# Mutations in a nanobody modelled against TrmB

The surface covered by the binder is mostly helical: one helix of the target, with a neighbouring loop and the beginning of a second helix, offering a mixture of hydrophobic, hydroxyl-bearing and basic side chains. The target was the sugar-specific transcriptional regulator TrmB from Haloferacales, possibly a single domain of it, and the binder was a 120-residue nanobody (VHH). Every structure and every effect on binding described here was computed, not measured.

Target sequence: MQQTVPTIEVPGELNSPAAKLVYLYLTTHDGASITDLQDGLEMKKISLYSILGTLSKRGFVRQDEERYHIAN

Starting nanobody: EVQLVESGGGLVQPGGSLRLSCTTSTSISRLIRVGWYRQAPGKQRELVASIYMDDDKDYADSMKGRFTISRDNARNTVFLEMNNLTTEDTAVYYCNAVKSNDNGDPVDYWGQGTQVTVSS

Structure prediction before any mutation:
């Protein structure tokens, strides 16, 4: 039996380790709220909102109401 | 380039109440966090209360039960209601806002401050 695992690629232009962690978390989860990200990454809300704002502006993330997703 | 204008400070007797207002030049729905800090003479600036864009609120432990933060998005204004004031609440109160810059870094913006004096 052969399993195919999706390749997880972090965009090269994401320079901060925190931004990479948020992106990676969203890649491996089916949507996440700010609370999910706080709990999963142990990051402060200020940092998360700032990172998510930038990821969204650059087209890597989209927001559906209170949940964030990778924009594919 | 977020401008913050505080109002509502003044002189009040112990046990009294004041309401501070902070009007922002940017829609507060786009600000990550808006809050109040204070600085008494000879002390470091300390958090009093803050409200996040998701309406979650933080209060310093010593202010819990006496102070209430709230916002009015339509008026771009954040309020701090201060009750049962004591002389230890005498300080300059600063409005603070956090907004993300183009690089995704949180940037703090500050008002000029409003004096609150609690004296008998």
């Amino acid at each position: 039996m052969q399993q195919t695992v999706p390749t997880i690629e972090v965009p090269g232009e994401l320079n901060s380790p925190a931004a990479k962690l948020v992106y990676l978390y969203l890649t491996t989860h089916d949507g996440a709220s700010i609370t999910d990200l706080q709990d999963g990454l142990e990051m402060k809300k200020i940092s998360l909102y700032s990172i998510l704002g930038t990821l969204s502006k650059r087209g890597f993330v989209r927001q559906d109401e209170e949940r964030y997703h990778i924009a594919n | 380039e977020v401008q913050l204008v505080e109002s509502g400070g003044g002189l009040v007797q112990p046990g009294g109440s004041l309401r501070l207002s902070c009007t922002t030049s940017t829609s507060i729905s786009r600000l990550i966090r808006v809050g109040w800090y204070r600085q008494a003479p000879g002390k470091q600036r300390e958090l009093v209360a803050s409200i996040y864009m998701d309406d979650d609120k933080d209060y310093a432990d010593s202010m819990k039960g006496r102070f209430t933060i709230s916002r009015d998005n339509a008026r771009n204004t954040v309020f701090l209601e201060m009750n049962n004031l004591t002389t230890e609440d005498t300080a300059v109160y600063y409005c603070n806002a956090v907004k993300s810059n183009d690089n995704g870094d949180p940037v703090d913006y500050w008002g000029q401050g409003t004096q609150v004096t609690v004296s008998s």

Residues are numbered sequentially along each chain, not by an antibody scheme. Each step mutated the parent, meaning the best design up to that point. The starting nanobody could not be placed reliably on the target.

## Step 1: R33->N and Y52->G

With R33->N in CDR1 and Y52->G in CDR2, predicted binding was weaker. Both mutations removed large side chains, but neither design had a trustworthy pose, so contacts could not explain the difference. The parent was kept.

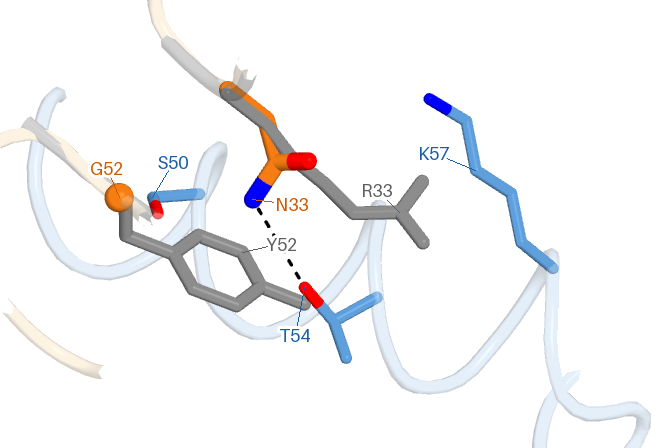
R33->N and Y52->G near target S50, T54 and K57, with the parent overlaid on the variant's pose (old side chains gray, new ones orange, target residues blue). Here and below, any dashes link polar atoms that lie close in one sampled model; the text goes by what most predictions agree on, which may be fewer bonds.

## Step 2: M53->T and S100->W

The pair M53->T (CDR2) and S100->W (CDR3) ranked worse and was dropped. One side chain became smaller and polar, the other much bulkier. The binder's placement remained uncertain, leaving the cause unknown.

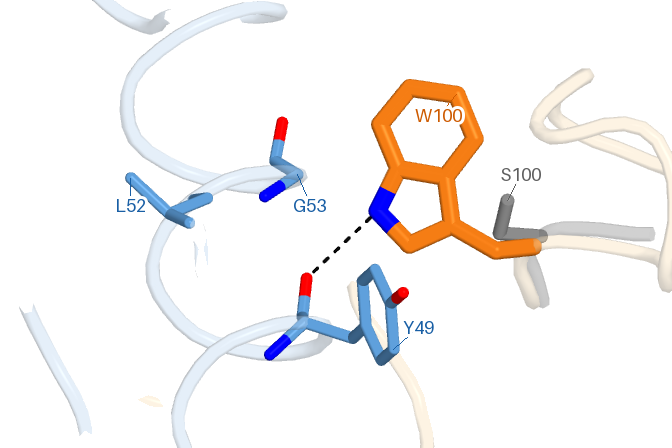
S100->W near target Y49, L52 and G53, with the parent overlaid on the variant's pose.

## Step 3: Y52->Q and V98->I

Predicted affinity was essentially unchanged by Y52->Q in CDR2 together with V98->I in CDR3. There was still no dependable pose to interpret, and neither mutation was retained.

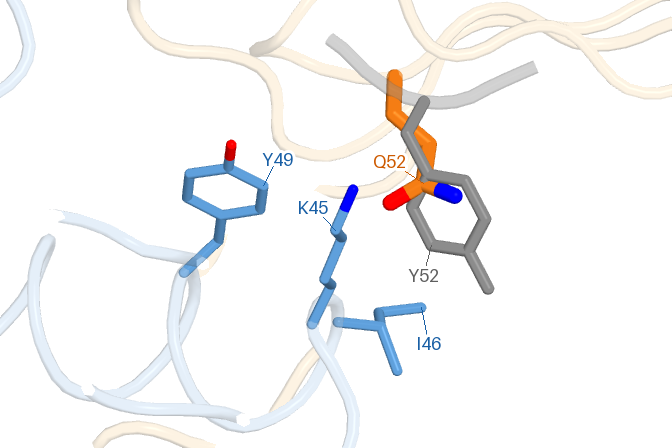
Y52->Q beside target K45, I46 and Y49.

## Step 4: S100->R and G104->L

Computed binding went down when CDR3 received S100->R and G104->L. Two small residues became large ones, although the unsettled pose gave no structural reason for the decline. The starting design remained the parent.

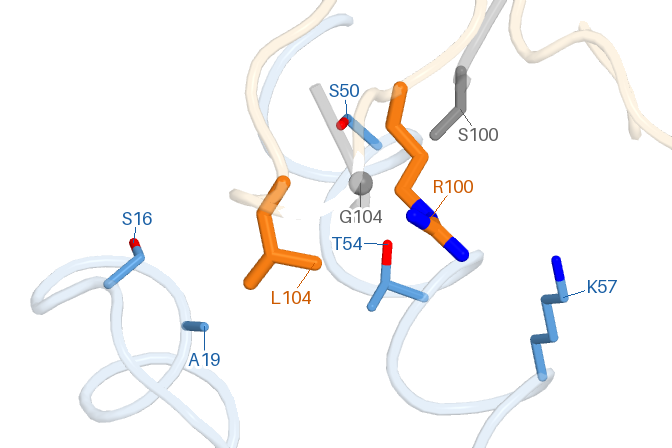
S100->R and G104->L near target S16, A19, S50, T54 and K57.

## Step 5: M53->I and N101->D

Combining M53->I in CDR2 with N101->D in CDR3 was predicted to stabilize the complex, and this variant became the parent. It also adopted a credible pose. Binder I53 lay against the ring of target Y49, a suitable partner for a branched hydrocarbon, while binder D101 hydrogen-bonded to target T54 through its backbone. The new negative charge may also have suited this basic helix, but the two mutations were not tested separately.

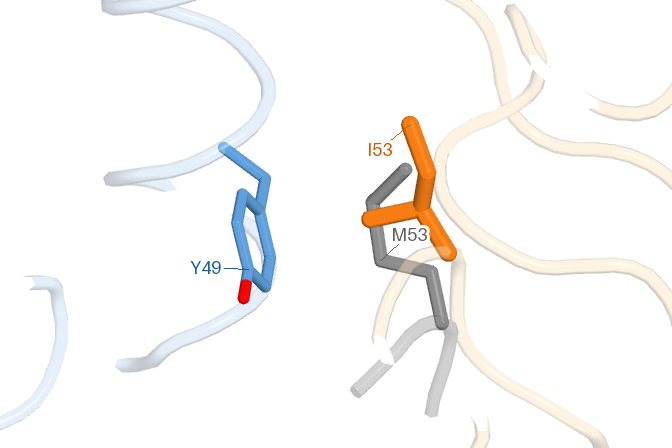
M53->I beside target Y49.

## Step 6: I32->W and G104->E

I32->W in CDR1 and G104->E in CDR3 made predicted binding much weaker, and both were discarded. In the parent, binder I32 nestled against target I46, Y49 and S50, and the backbone of binder G104 formed hydrogen bonds with target S50 and T54. The variant lacked a reliable pose. Crowding by tryptophan or a poorly accommodated carboxylate could have been responsible.

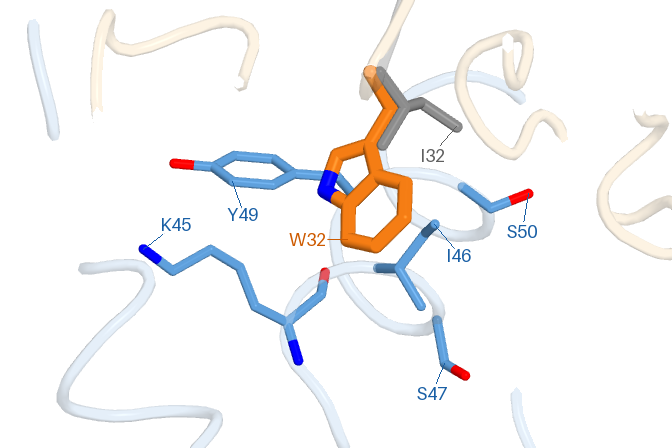
I32->W near target I46, Y49 and S50, with the variant overlaid on the parent's pose.

## Step 7: V98->I

On its own, V98->I in CDR3 ranked about the same as the parent. Both side chains touched target I46, which binder P106 now reached as well. This hydrophobic contact apparently had room for an extra carbon without profiting from it, and valine was kept.

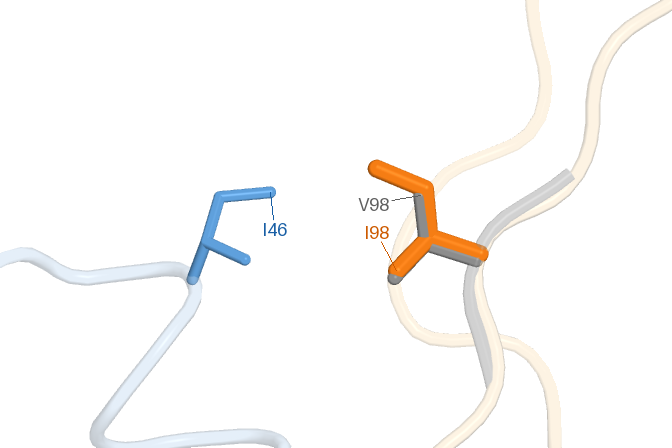
V98->I beside target I46.

## Step 8: I32->T and V98->P

Predicted affinity decreased sharply with I32->T in CDR1 and V98->P in CDR3, so the parent stood. Both original residues had rested on target I46, and the variant could no longer be placed with confidence. Threonine offers less hydrophobic surface than isoleucine, and proline may have distorted the base of CDR3.

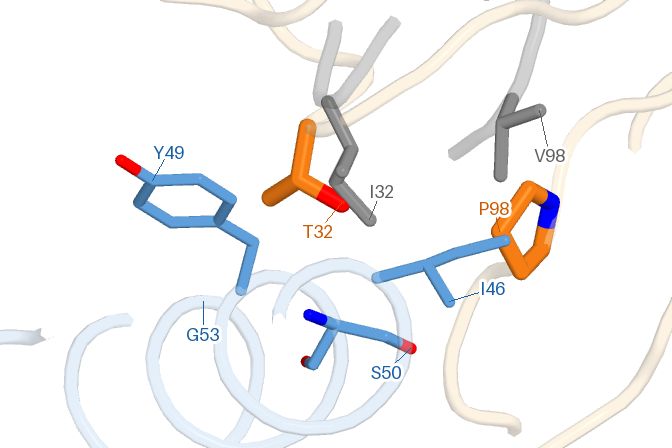
I32->T and V98->P near target I46, Y49, S50 and G53.

## Step 9: V98->Y and G104->V

The CDR3 mutations V98->Y and G104->V ranked far worse and were set aside. Without a dependable pose, neither the contact from binder position 98 to target I46 nor the backbone hydrogen bonds from position 104 could be confirmed. Tyrosine may have been too large at 98, or β-branched valine awkward at 104.

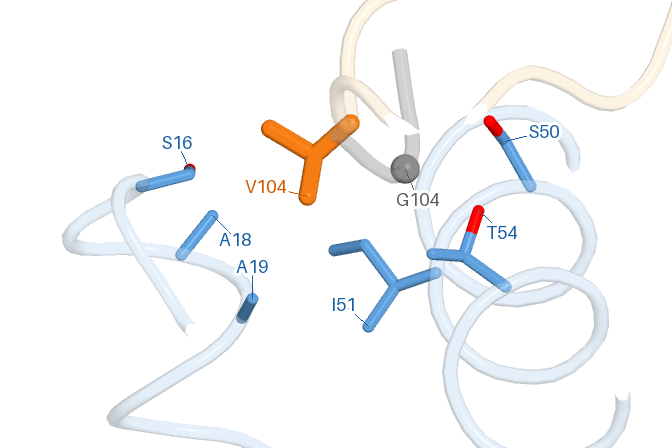
G104->V near target S16, A19, S50, I51 and T54.

## Step 10: I32->L and N103->H

With I32->L in CDR1 and N103->H in CDR3, computed binding went down steeply, and the variant was rejected. Its pose was again uncertain. Binder N103 had only grazed target N15, S16, A19 and T54, whereas binder I32 sat firmly on the helix. Leucine preserves size and hydrophobicity, so side-chain shape may matter at 32, though the histidine could equally have caused the loss.

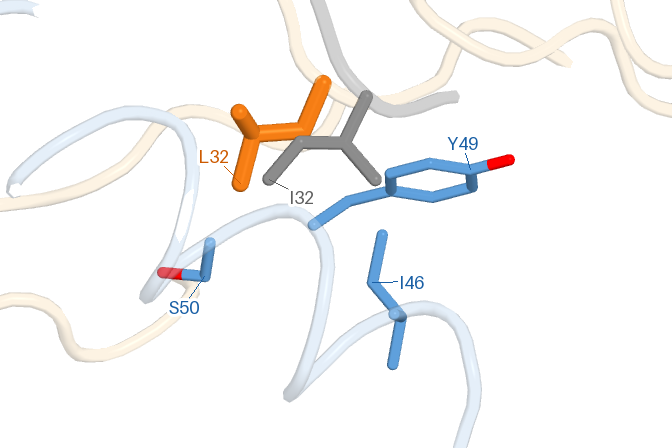
I32->L beside target I46, Y49 and S50.

## Step 11: I32->A and S100->Y

I32->A in CDR1 and S100->Y in CDR3 were predicted to destabilize the complex severely and were not carried forward. Binder S100 had fitted closely against target S50, hydrogen-bonding to its backbone and to target T54. Tyrosine probably could not occupy the same space, while alanine removed most of the hydrophobic side chain at 32. No convincing pose remained.

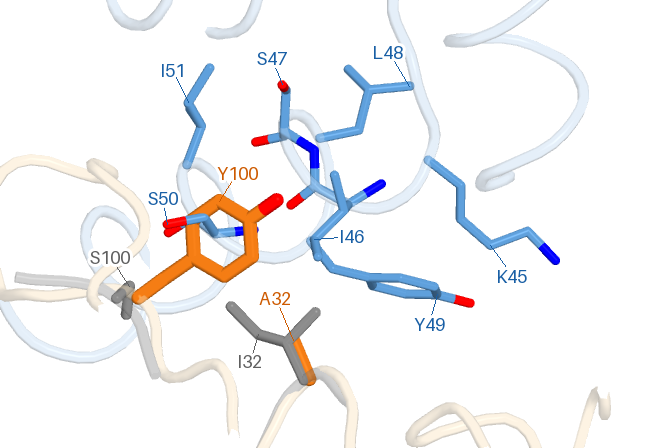
S100->Y and I32->A near target I46, Y49 and S50, with the variant overlaid on the parent's pose.

## Step 12: D56->N

Predicted affinity increased with the single CDR2 mutation D56->N, giving a new parent. The salt bridge from binder position 56 to target K45 became a hydrogen bond. Binder D54 also lost its salt bridge to that lysine, while binder D58 gained one and binder Y52 settled against target Y49. In CDR3, S100 exchanged its hydrogen bond to target T54 for one to target S50. Neutralizing one of several clustered aspartates may have eased their mutual repulsion and allowed a better arrangement around the lysine.

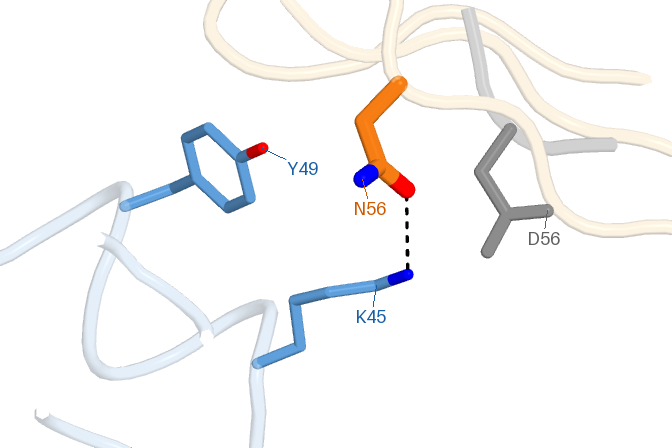
D56->N beside target K45 and Y49.

## Step 13: P106->I

P106->I in CDR3 ranked far worse, and proline was retained. Isoleucine kept the contact with target S50 and added one with target I46. However, three hydrogen bonds disappeared: from binder S100 to the backbone of target S50, and from the backbones of binder D101 and D102 to target T54 and R58, respectively. The rigid proline probably held the loop in a shape worth more than the added hydrophobic contact.

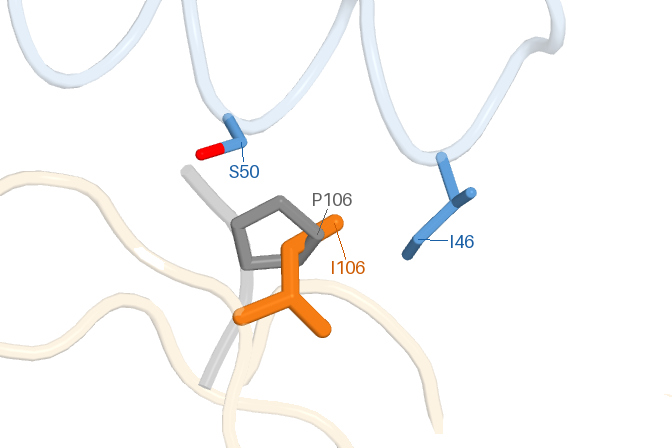
P106->I beside target I46 and S50.

## Step 14: R30->N and G104->Y

Predicted binding was stronger with R30->N in CDR1 and G104->Y in CDR3, and both were carried forward. Binder position 30 had no persistent target contact before or after. Binder Y104 gave up glycine's backbone hydrogen bonds to target I51 and T54 but kept the one to S50. It also hydrogen-bonded to target R58 and lay among target L14, S16, A19, I51, T54 and L55, a largely hydrophobic patch with a polar edge well suited to a phenol ring.

Nearby, binder P106 reached target I46, and binder S100 traded its hydrogen bonds to target S50 for one to T54. The contacts pointed toward the tyrosine, but a contribution from R30->N could not be excluded.

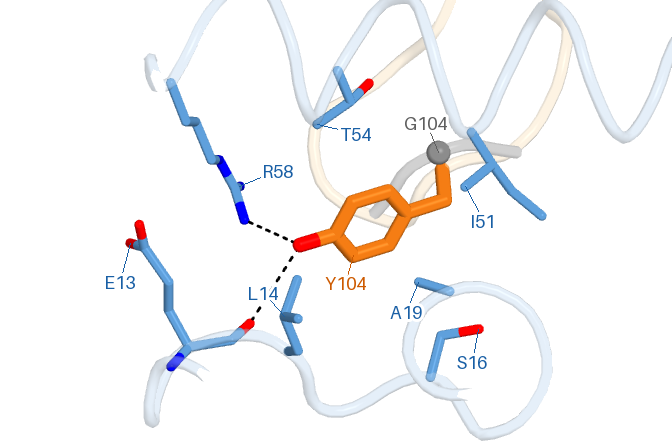
G104->Y among target L14, S16, A19, I51, T54 and R58.

## Step 15: K57->L and Y104->D

Computed binding went down markedly after K57->L in CDR2 and Y104->D in CDR3, leaving the parent in place. Neither residue at binder position 57 engaged the target consistently. Binder D104 kept the backbone hydrogen bond to target S50 and bonded to T54, but lost the rest of the tyrosine's contacts. Binder S100 and D101 also lost their hydrogen bonds to target T54. A short, charged side chain was probably a poor match for the hydrophobic patch.

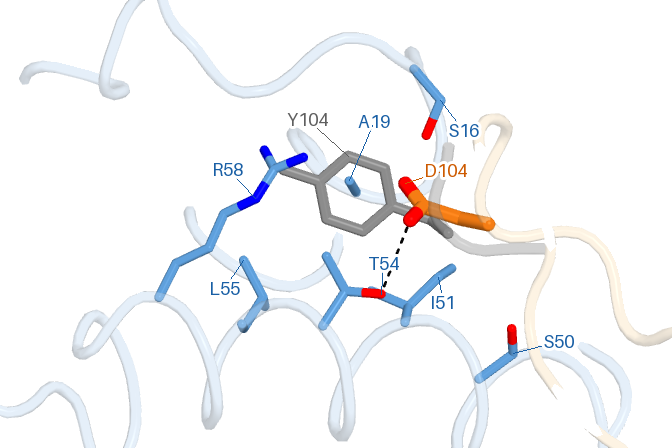
Y104->D near target S16, A19, I51, T54, L55 and R58.

## Step 16: I53->N and D105->G

I53->N in CDR2 with D105->G in CDR3 was predicted to destabilize the complex greatly, and neither was adopted. Binder N53 only brushed target Y49, and binder G105 lost the backbone hydrogen bond to target S50. Binder D101 and D102 lost backbone hydrogen bonds too, and binder Y104 no longer reached target L14. New contacts from binder Y52 and S100 did not compensate. Reduced hydrophobic contact and a more flexible CDR3 were both plausible causes.

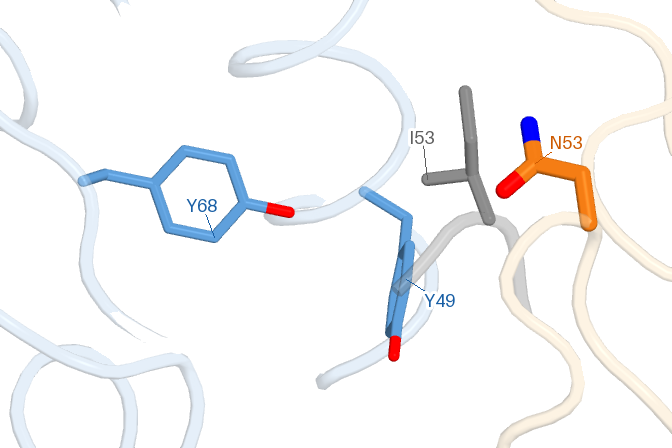
I53->N near target Y49 and Y68.

## Step 17: I53->Y and Y104->I

Predicted affinity decreased substantially with I53->Y in CDR2 and Y104->I in CDR3, and the parent was kept. Binder Y53 touched target Y49 and G53 and hydrogen-bonded to both backbones. Binder I104, however, made no lasting contact, and binder S100 and D102 lost hydrogen bonds to target T54 and R58. Hydrophobicity alone seemed insufficient at 104, although the effect of Y53 could not be separated.

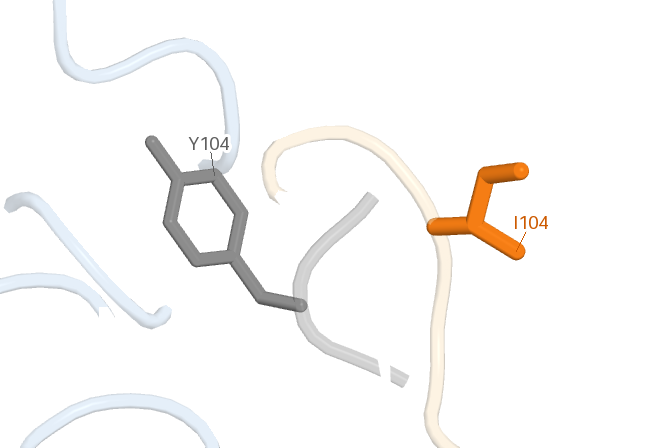
Y104->I, with the parent overlaid on the variant's pose and no target residue close enough to be drawn.

## The final design

The best design came from step 14 and carried R30->N, M53->I, D56->N, N101->D and G104->Y. It ranked far better than the starting nanobody, and its interface was predicted with moderate confidence.

Final nanobody: EVQLVESGGGLVQPGGSLRLSCTTSTSISNLIRVGWYRQAPGKQRELVASIYIDDNKDYADSMKGRFTISRDNARNTVFLEMNNLTTEDTAVYYCNAVKSDDNYDPVDYWGQGTQVTVSS

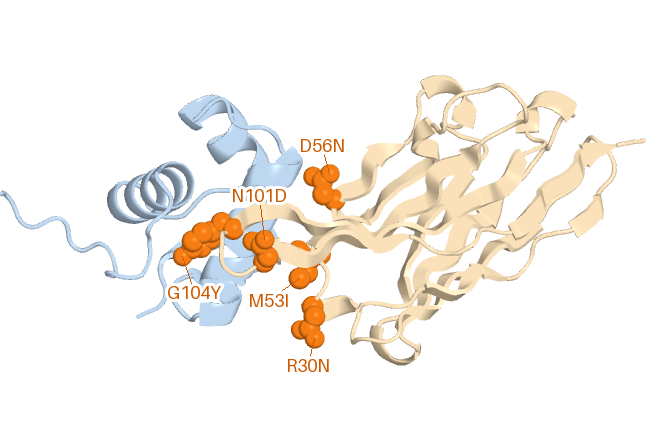
The final complex, with the target in pale blue, the binder in pale orange and the side chains that differ from the start as orange spheres.

## What the predictions favored

At one end of the target helix, the predictions favored compact hydrophobic residues around I46 and Y49: isoleucine at binder positions 32 and 53, and valine or isoleucine at 98, supported by binder R33 and Y52. Target K45 was best met by a neutral amide at binder position 56 alongside a salt bridge from binder D58.

Further along, target S50 and T54 were held by a small hydroxyl side chain at binder position 100 and by the CDR3 backbone, apparently braced by binder P106. Binder D102 paired with target K57 and R58. Tyrosine was the favored residue at binder position 104, covering the patch formed by target L14, A19, I51 and L55.

The predictions argued against replacing binder P106 with isoleucine and against restoring the charge at 56. More tentatively, because these mutations came in pairs, they disfavored replacing binder I32, small polar residues at 53, proline or tyrosine at 98, bulk at 100, glycine at 105, and acidic or aliphatic residues at 104. Added local contacts did not improve predicted binding when the hydrogen bonds between CDR3 and the target helix were lost without an adequate replacement.